A phenylalanine on one helix of the target, a DUF5615 domain-containing protein from Bacteroidota, sits at the heart of the site considered here. The binder is a nanobody of 118 residues, numbered sequentially rather than by an antibody scheme. All structures are models, and all effects on binding are estimates that no experiment has tested.

Target sequence: MKILLDENLPKQLKIDFGTDYYVKTVRDMDWLGKKNGELLGLIVFNGFDYFITIDKNLRHQQNLDRIELKIFLLLAVNNRRESLQVLVDKIKNKIKEGNLQKINEIS

Starting nanobody: QVQLQESGGGLVQAGGSLRLSCAASGSIKNIFVMGWYRQAPGKEREFVAAILSSDGKQYADSVKGRFTISRDNAKNTVYLQMNSLKPEDTAVYYCAVLDRGDEFEFYWGQGTQVTVSS

Backbone model:
């Protein structure tokens, strides 16, 4: 399973996902500075299964019904690893359950 | 429906060059990303290169500096210029298109064989 972490997330979250997932960041892919429309296109074109972000503008993202990408929108007090790493376990549990919407808010 | 027609594959010696073409036709709304994947025998299909409608380009690390992606918007055609070919580049190369109408729609070509002999 392929996960993309948005540029504002700490790269150390890759460790928190563990070895069961292929995890890349926007920086790893050299996609810094892409706007959300372009970024989503690249994410889909590159076959990522999940996109993890704190960007609340994606709460109402349309046009995903015919593609497999699922978005996790993290609702935390800040974007530091300590605040976000507890949400990683919730993401993993949601993936195991397999009952995902296109956009999934995690708090 | 979008149809993808690939051409330009073949047999080439190591160090040689090939140019792949892929023309998109049909019910195109807004071609957002065009590009190439490849699949070698016994391996998973892997990303090679992409070009966005904004002309932004992306390359897999294994082909950077050797392959160049380009497009002709008037013809809805994407090209892959492959230079300095290596036996490791041997694969079926698939054209892929992401169209952005009311929904994202992803289309694949049938593939074209590229064989690089040593």
């Amino acid at each position: 399973m392929k996960i993309l972490l948005d540029e504002n997330l700490p790269k150390q979250l890759k460790i928190d996902f563990g070895t069961d997932y292929y995890v890349k960041t926007v920086r790893d892919m050299d996609w810094l500075g892409k706007k959300n429309g372009e970024l989503l296109g690249l994410i889909v074109f590159n076959g990522f299964d999940y996109f993890i972000t704190i960007d609340k503008n994606l709460r109402h993202q349309q046009n995903l019904d015919r593609i497999e990408l699922k978005i996790f929108l993290l609702l935390a007090v800040n974007n530091r690893r300590e605040s976000l790493q507890v949400l990683v376990d919730k993401i993993k549990n949601k993936i195991k359950e397999g009952n995902l919407q296109k956009i999934n808010e995690i708090s | 429906q979008v149809q993808l027609q690939e051409s330009g594959g073949g047999l080439v010696q190591a160090g040689g060059s090939l140019r792949l073409s892929c023309a998109a036709s049909g019910s195109i709304k807004n071609i957002f990303v065009m590009g190439w994947y490849r699949q070698a025998p016994g391996k998973e299909r892997e990303f090679v290169a992409a070009i966005l409608s904004s002309d932004g380009k992306q390359y897999a690390d294994s082909v950077k500096g050797r392959f160049t992606i380009s497009r002709d918007n008037a013809k809805n055609t994407v090209y892959l210029q492959m230079n300095s070919l290596k036996p490791e580049d041997t694969a079926v190369y698939y054209c892929a298109v992401l169209d952005r109408g009311d929904e994202f729609e992803f289309y694949w070509g049938q593939g074209t064989q590229v064989t690089v002999s040593s």

The binder's Val33, Tyr37, Phe47, Ala50, Ala96 and Phe106 surround that phenylalanine, target Phe45. CDR2 meets the helix around target Glu38, while CDR3 runs along the target loop from Asn63 to Ile67. Each candidate carries substitutions in the binder and is compared with the parent, the best design up to that point.

The first candidate is p.Phe32Asp/p.Gly56Leu. Phe32 in CDR1 lies against target Gly37, Glu38 and Gly41, and Gly56 in CDR2 grazes target Lys34. This form is predicted to perform far worse than the parent, with no reliable placement on the target. Swapping a ring for a carboxylate beside Glu38 may be costly, but the leucine could also be responsible.

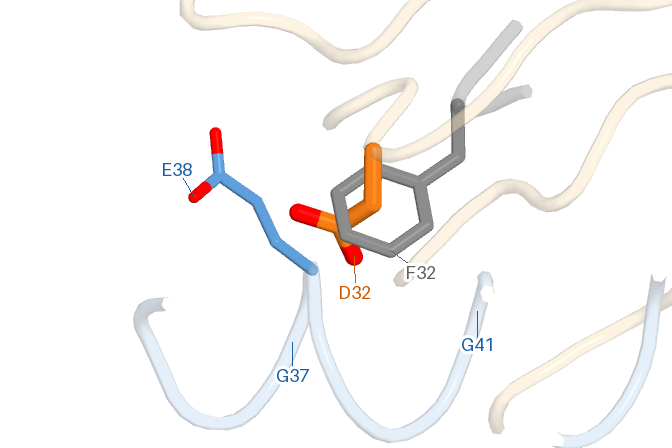
The p.Phe32Asp substitution beside target Gly37, Glu38 and Gly41, with the old side chain gray, the new one orange and target residues blue. In every panel, a dashed line is a polar contact in that particular model; the description keeps to bonds found in a majority of the models.

Next, p.Gly56Ser changes only the glycine near target Lys34. The variant is expected to gain affinity and becomes the parent. Ser56 hydrogen-bonds to Lys34, so a small hydroxyl group probably turns mere proximity into a useful polar contact.

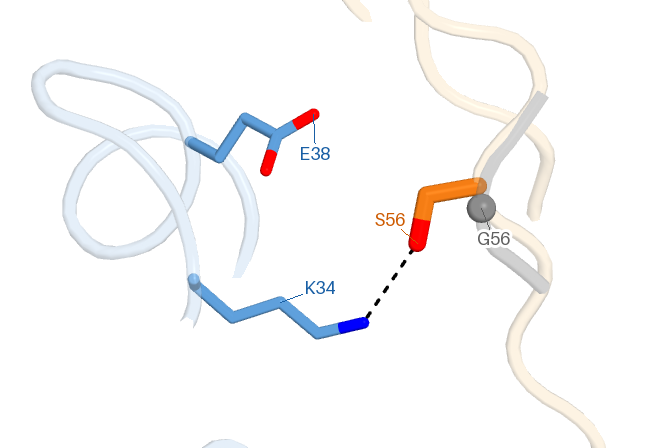
The p.Gly56Ser substitution with target Lys34 and Glu38.

In p.Leu52Asn/p.Asp102Ser/p.Phe104Ser, the original Leu52 rests on target Glu38 and Leu42, and Asp102 brushes target Asn63. Phe104 contacts target Leu40, Asn63, Leu64 and Ile67, and its backbone pairs with that of Asn63. The combination severely hinders predicted binding, leaving no dependable model of the complex. Losing hydrophobic bulk on both sides of the site is a plausible cause, although the individual effects are unresolved.

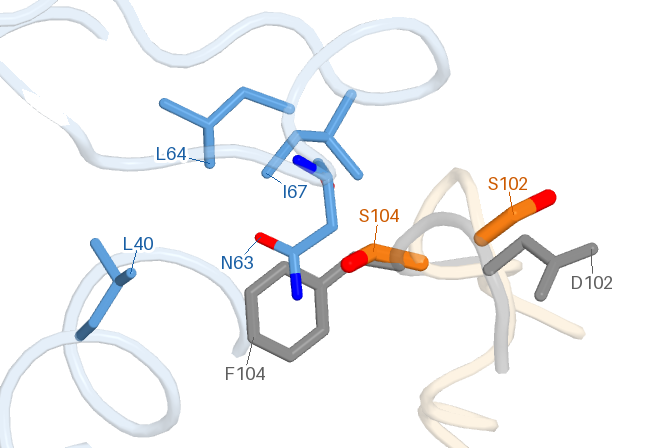
The p.Phe104Ser and p.Asp102Ser substitutions, overlaid on the parent's pose, with target Leu40, Asn63, Leu64 and Ile67.

The candidate p.Gly35Leu/p.Leu52His/p.Glu105Leu alters Gly35, at the fringe of target Phe45, along with Leu52 and the Glu105 that forms a salt bridge with target Arg66. Its computed performance is far below the parent's. The binder shifts: Leu35 meets target Val44, His52 moves onto Phe45, and Leu105 has no lasting partner. Binder Tyr37 loses its packing and backbone hydrogen bond with Phe45. Crowding at the center and loss of the salt bridge may both contribute.

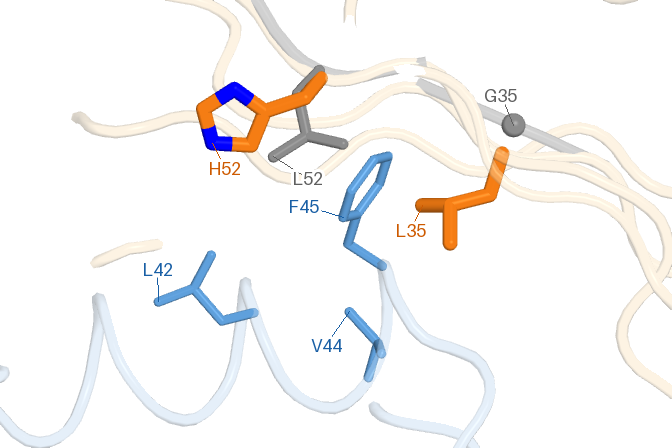
The p.Leu52His and p.Gly35Leu substitutions with target Leu42, Val44 and Phe45, the parent overlaid on the new pose.

With p.Glu103Leu, the change falls on a CDR3 residue that lies along target Asn63, Asp65 and Arg66. Glu103 hydrogen-bonds to the backbone of Leu64 and Asp65, while its charge sits near the like charge of Asp65. The variant is predicted to lose much of its affinity. Leucine still touches Asn63 and Arg66 but cannot hydrogen-bond through its side chain, a loss that apparently outweighs any relief from repulsion.

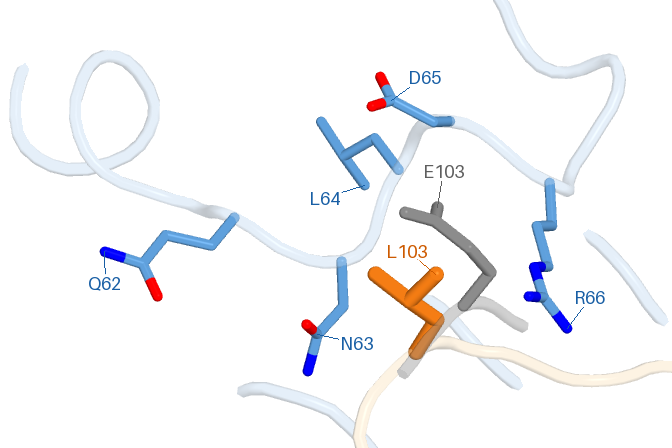
The p.Glu103Leu substitution beside the target loop from Gln62 to Arg66.

The substitutions p.Ser54Thr/p.Val97Arg/p.Phe106Ser involve Ser54, which hydrogen-bonds to target Glu38, and two neighbors of target Phe45: Val97 marginally, Phe106 directly. Together they strongly hinder modeled binding, and no convincing arrangement emerges. Removing a ring and adding a charge near Phe45 could disrupt its nonpolar surroundings, though threonine cannot be cleared of blame.

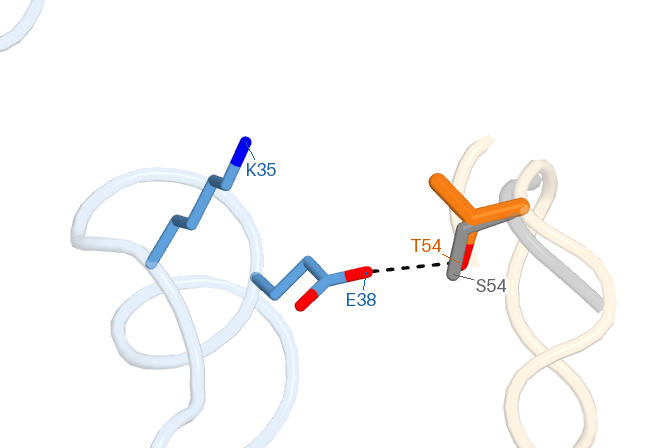
The p.Ser54Thr substitution with target Lys35 and Glu38.

The candidate p.Glu103Gln/p.Phe104Met changes the adjacent CDR3 residues that grip the target loop, one through polar contacts and the other through its ring and backbone. It is predicted to outperform the parent and takes its place. Gln103 keeps the hydrogen bonds to the target backbone and adds one to Gln62, without a negative charge near Asp65. Met104 retains the backbone pairing and the contacts with Leu40, Asn63 and Ile67. Removing charge while preserving hydrogen bonding is a likely benefit, but methionine's share is unknown.

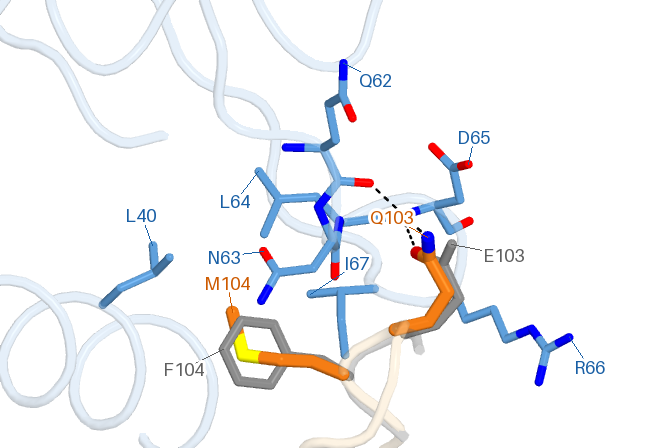
The p.Glu103Gln and p.Phe104Met substitutions with target Leu40 and the loop from Gln62 to Ile67.

In p.Phe32Ile/p.Gln58Asp, the ring over target Gly37 and Gly41 is exchanged, as is CDR2's Gln58, which leans on target Trp31 and hydrogen-bonds to Asn46. The variant is expected to lose affinity. Ile32 only skims Gly41, while Asp58 hydrogen-bonds to Trp31 but not Asn46. Glycines leave a flat patch on a helix, which a broad ring may cover better than a branched chain.

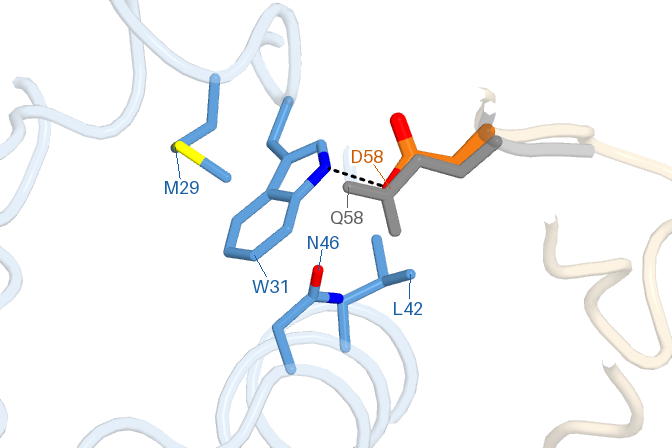
The p.Gln58Asp substitution among target Met29, Trp31, Leu42 and Asn46.

The pairing p.Val33Ile/p.Gln58Asp combines the same change at 58 with one at Val33, which touches target Gly41 and Phe45. It is approximately binding-neutral in the prediction, and the parent stays. Both new side chains reach target Leu42, and binder Arg100 gains a hydrogen bond to the backbone of target Asn36. These gains may offset the lost contacts with Trp31 and Asn46.

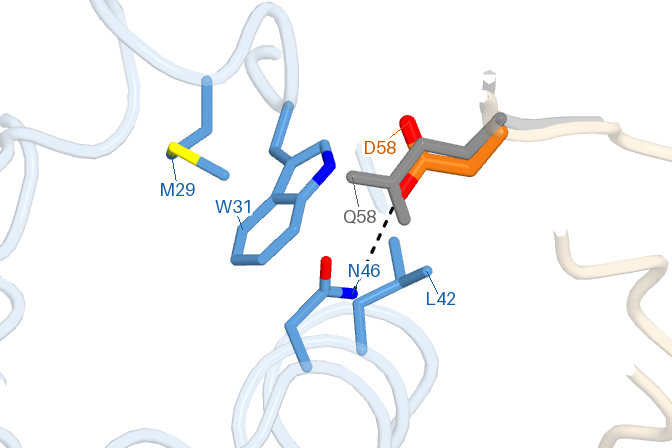
The p.Gln58Asp substitution with target Met29, Trp31, Leu42 and Asn46.

The candidate p.Gly35Met/p.Ser54Leu/p.Met104His changes the glycine near target Phe45, the serine bonded to Glu38 and the methionine against Leu40 and Ile67. It fares far worse than the parent in the calculation, and its position on the target is uncertain. Central crowding, a lost hydroxyl and a polar ring in a hydrophobic patch are all possible explanations.

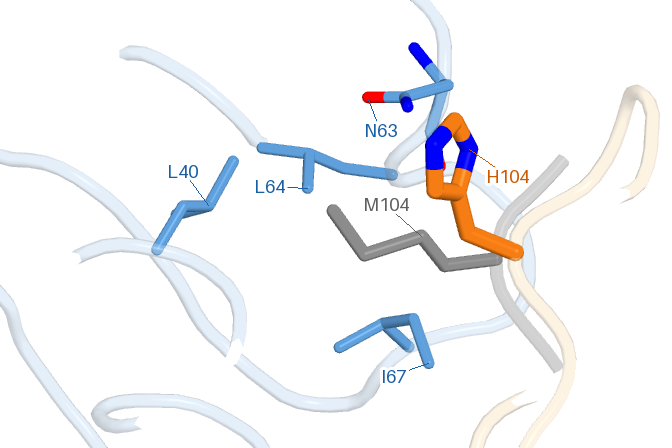
The p.Met104His substitution, overlaid on the parent's pose, with target Leu40, Asn63, Leu64 and Ile67.

The substitution p.Arg100Asp reverses the charge of a CDR3 residue in faint contact with target Gly37 and Asn63. A large loss of affinity is predicted. Asp100 actually gains a hydrogen bond to Asn63, so the contacts do not explain the result. Extra negative charge may be unwelcome at a site containing Glu38 and Asp65.

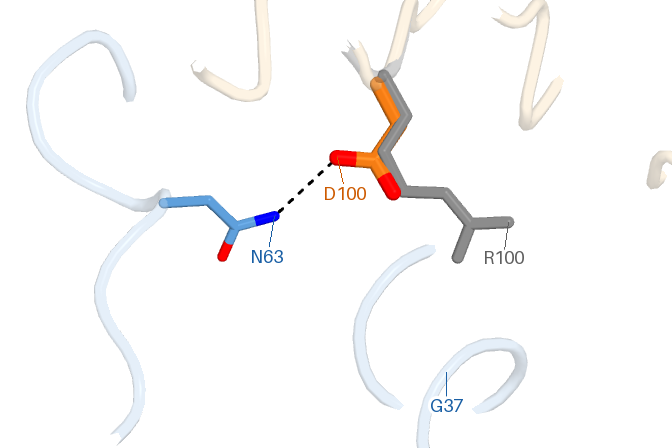
The p.Arg100Asp substitution with target Gly37 and Asn63.

In p.Phe32Ile/p.Val33Ile, both changes fall on CDR1 residues covering the target helix around Gly41. The pair greatly hinders predicted binding. Ile33 extends to Leu42, but Ile32 makes only glancing contact with Gly37 and Glu38, and binder Leu98 loses target Val44. Poor coverage of the glycine patch is again a likely cause.

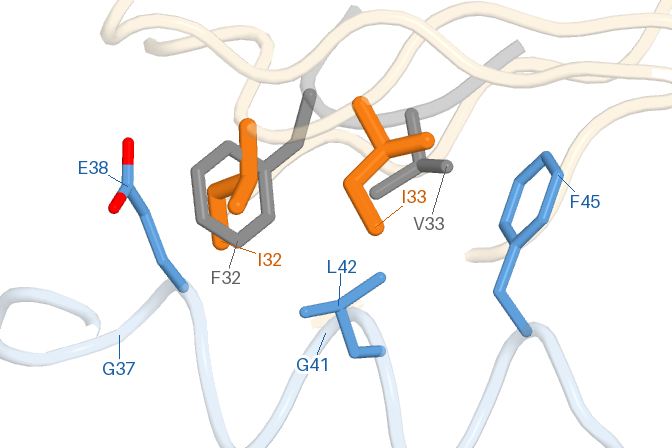
The p.Val33Ile and p.Phe32Ile substitutions with target Gly37, Glu38, Gly41, Leu42 and Phe45.

Alone, p.Val33Ile lengthens the side chain facing target Gly41 and Phe45. This form is modeled to perform on a par with the parent, which is retained. Ile33 adds contact with Leu42, and binder Gln58 switches its hydrogen bond from Asn46 to Trp31. Because this substitution is tolerated, the preceding loss points to p.Phe32Ile, at least alongside Ile33.

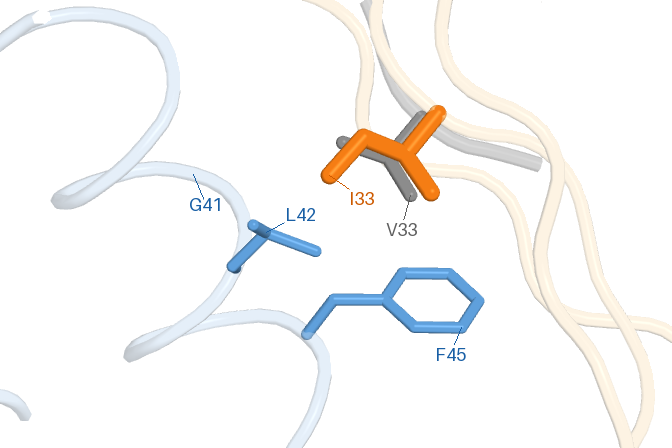
The p.Val33Ile substitution with target Gly41, Leu42 and Phe45.

The candidate p.Leu98Gln replaces a CDR3 leucine that sits against target Gly41 and Val44. Its expected affinity falls sharply. Gln98 hydrogen-bonds to the backbone of target Gly37, but the binder shifts, with Phe32 leaving both glycines and Tyr37 losing its bond to the Phe45 backbone. Nonpolar packing here probably helps hold the binder in register.

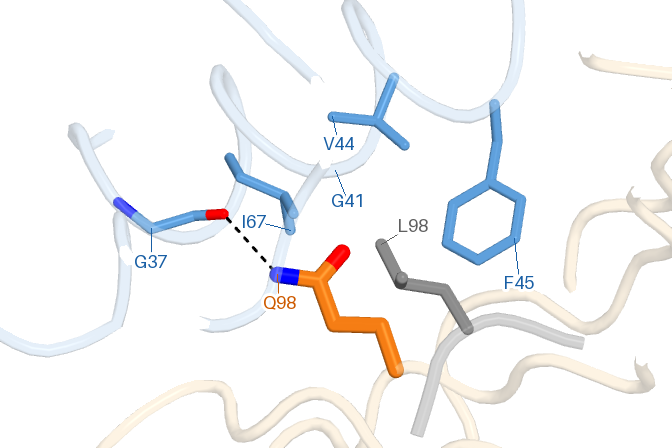
The p.Leu98Gln substitution with target Gly37, Gly41, Val44, Phe45 and Ile67.

With p.Gln58Lys, a positive charge replaces the amide that contacts target Trp31 and Asn46. The change is predicted to hinder binding severely, and no trustworthy complex results. Glutamine and aspartate can accept hydrogen bonds from these target side chains, whereas the longer lysine only donates, which may explain its poor fit.

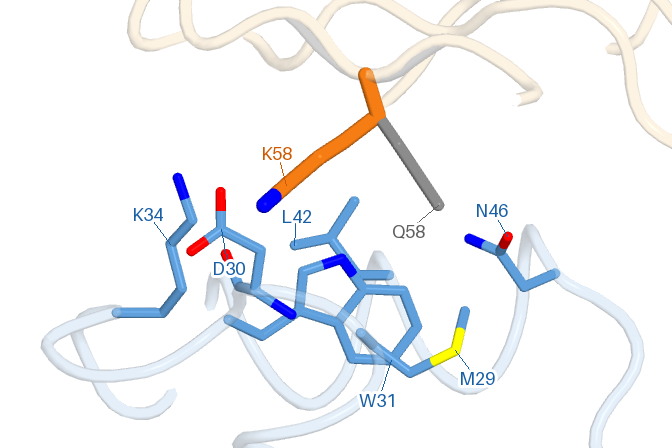
The p.Gln58Lys substitution, overlaid on the parent's pose, with target Met29, Asp30, Trp31, Lys34, Leu42 and Asn46.

The candidate p.Val33Ile/p.Gln58Asp/p.Asp99Ser revisits the valine beside target Phe45 and the glutamine beside Trp31, and also changes Asp99, a CDR3 residue with no persistent target contact. It is predicted to perform better than the parent and is adopted. Asp58 now hydrogen-bonds to both Trp31 and Asn46 and touches Leu42, while binder Leu98 gains contact with Phe45. Since the first two substitutions were neutral together, p.Asp99Ser appears to make the difference in this background. Ser99 has no steady partner either, so its effect is presumably indirect, through loop shape or reduced negative charge.

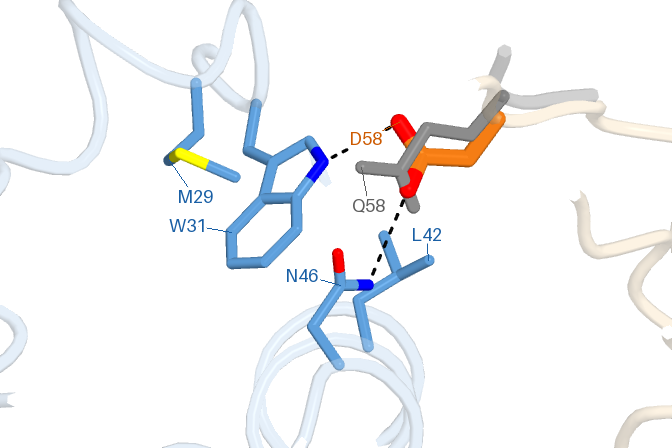
The p.Gln58Asp substitution in relation to target Met29, Trp31, Leu42 and Asn46.

This last candidate is the best overall, carrying p.Val33Ile/p.Gly56Ser/p.Gln58Asp/p.Asp99Ser/p.Glu103Gln/p.Phe104Met. Its interface is modeled with confidence, and its predicted binding is far better than that of the starting nanobody.

Final nanobody: QVQLQESGGGLVQAGGSLRLSCAASGSIKNIFIMGWYRQAPGKEREFVAAILSSDSKDYADSVKGRFTISRDNAKNTVYLQMNSLKPEDTAVYYCAVLSRGDQMEFYWGQGTQVTVSS

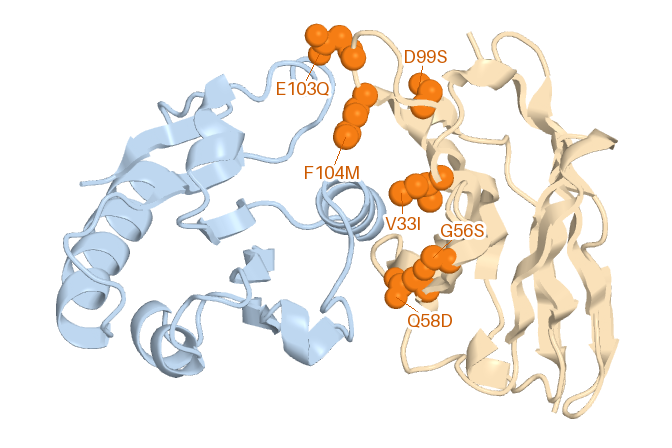
The final complex, with the target pale blue, the binder pale orange and side chains that differ from the start as orange spheres.

The predictions favor a binder that encloses target Phe45 in nonpolar side chains, with valine or isoleucine at 33, leucine at 98, and Tyr37, Phe47 and Phe106 in place. Phe32 suits the glycine patch, while Leu52 and methionine or phenylalanine at 104 cover the flanking hydrophobic surfaces. Around this core, the favored polar partners are Ser54 for target Glu38, Ser56 for Lys34, a hydrogen-bond acceptor at 58 for Trp31 and Asn46, Gln103 for the loop backbone, and Glu105 for Arg66. Serine is preferred at 99 alongside Ile33 and Asp58. The models argue against glutamine at 98, leucine at 103, aspartate at 100, lysine at 58 and loss of the ring at 32. Bulk at 35 is also suspect, although it appears only in combination with other substitutions.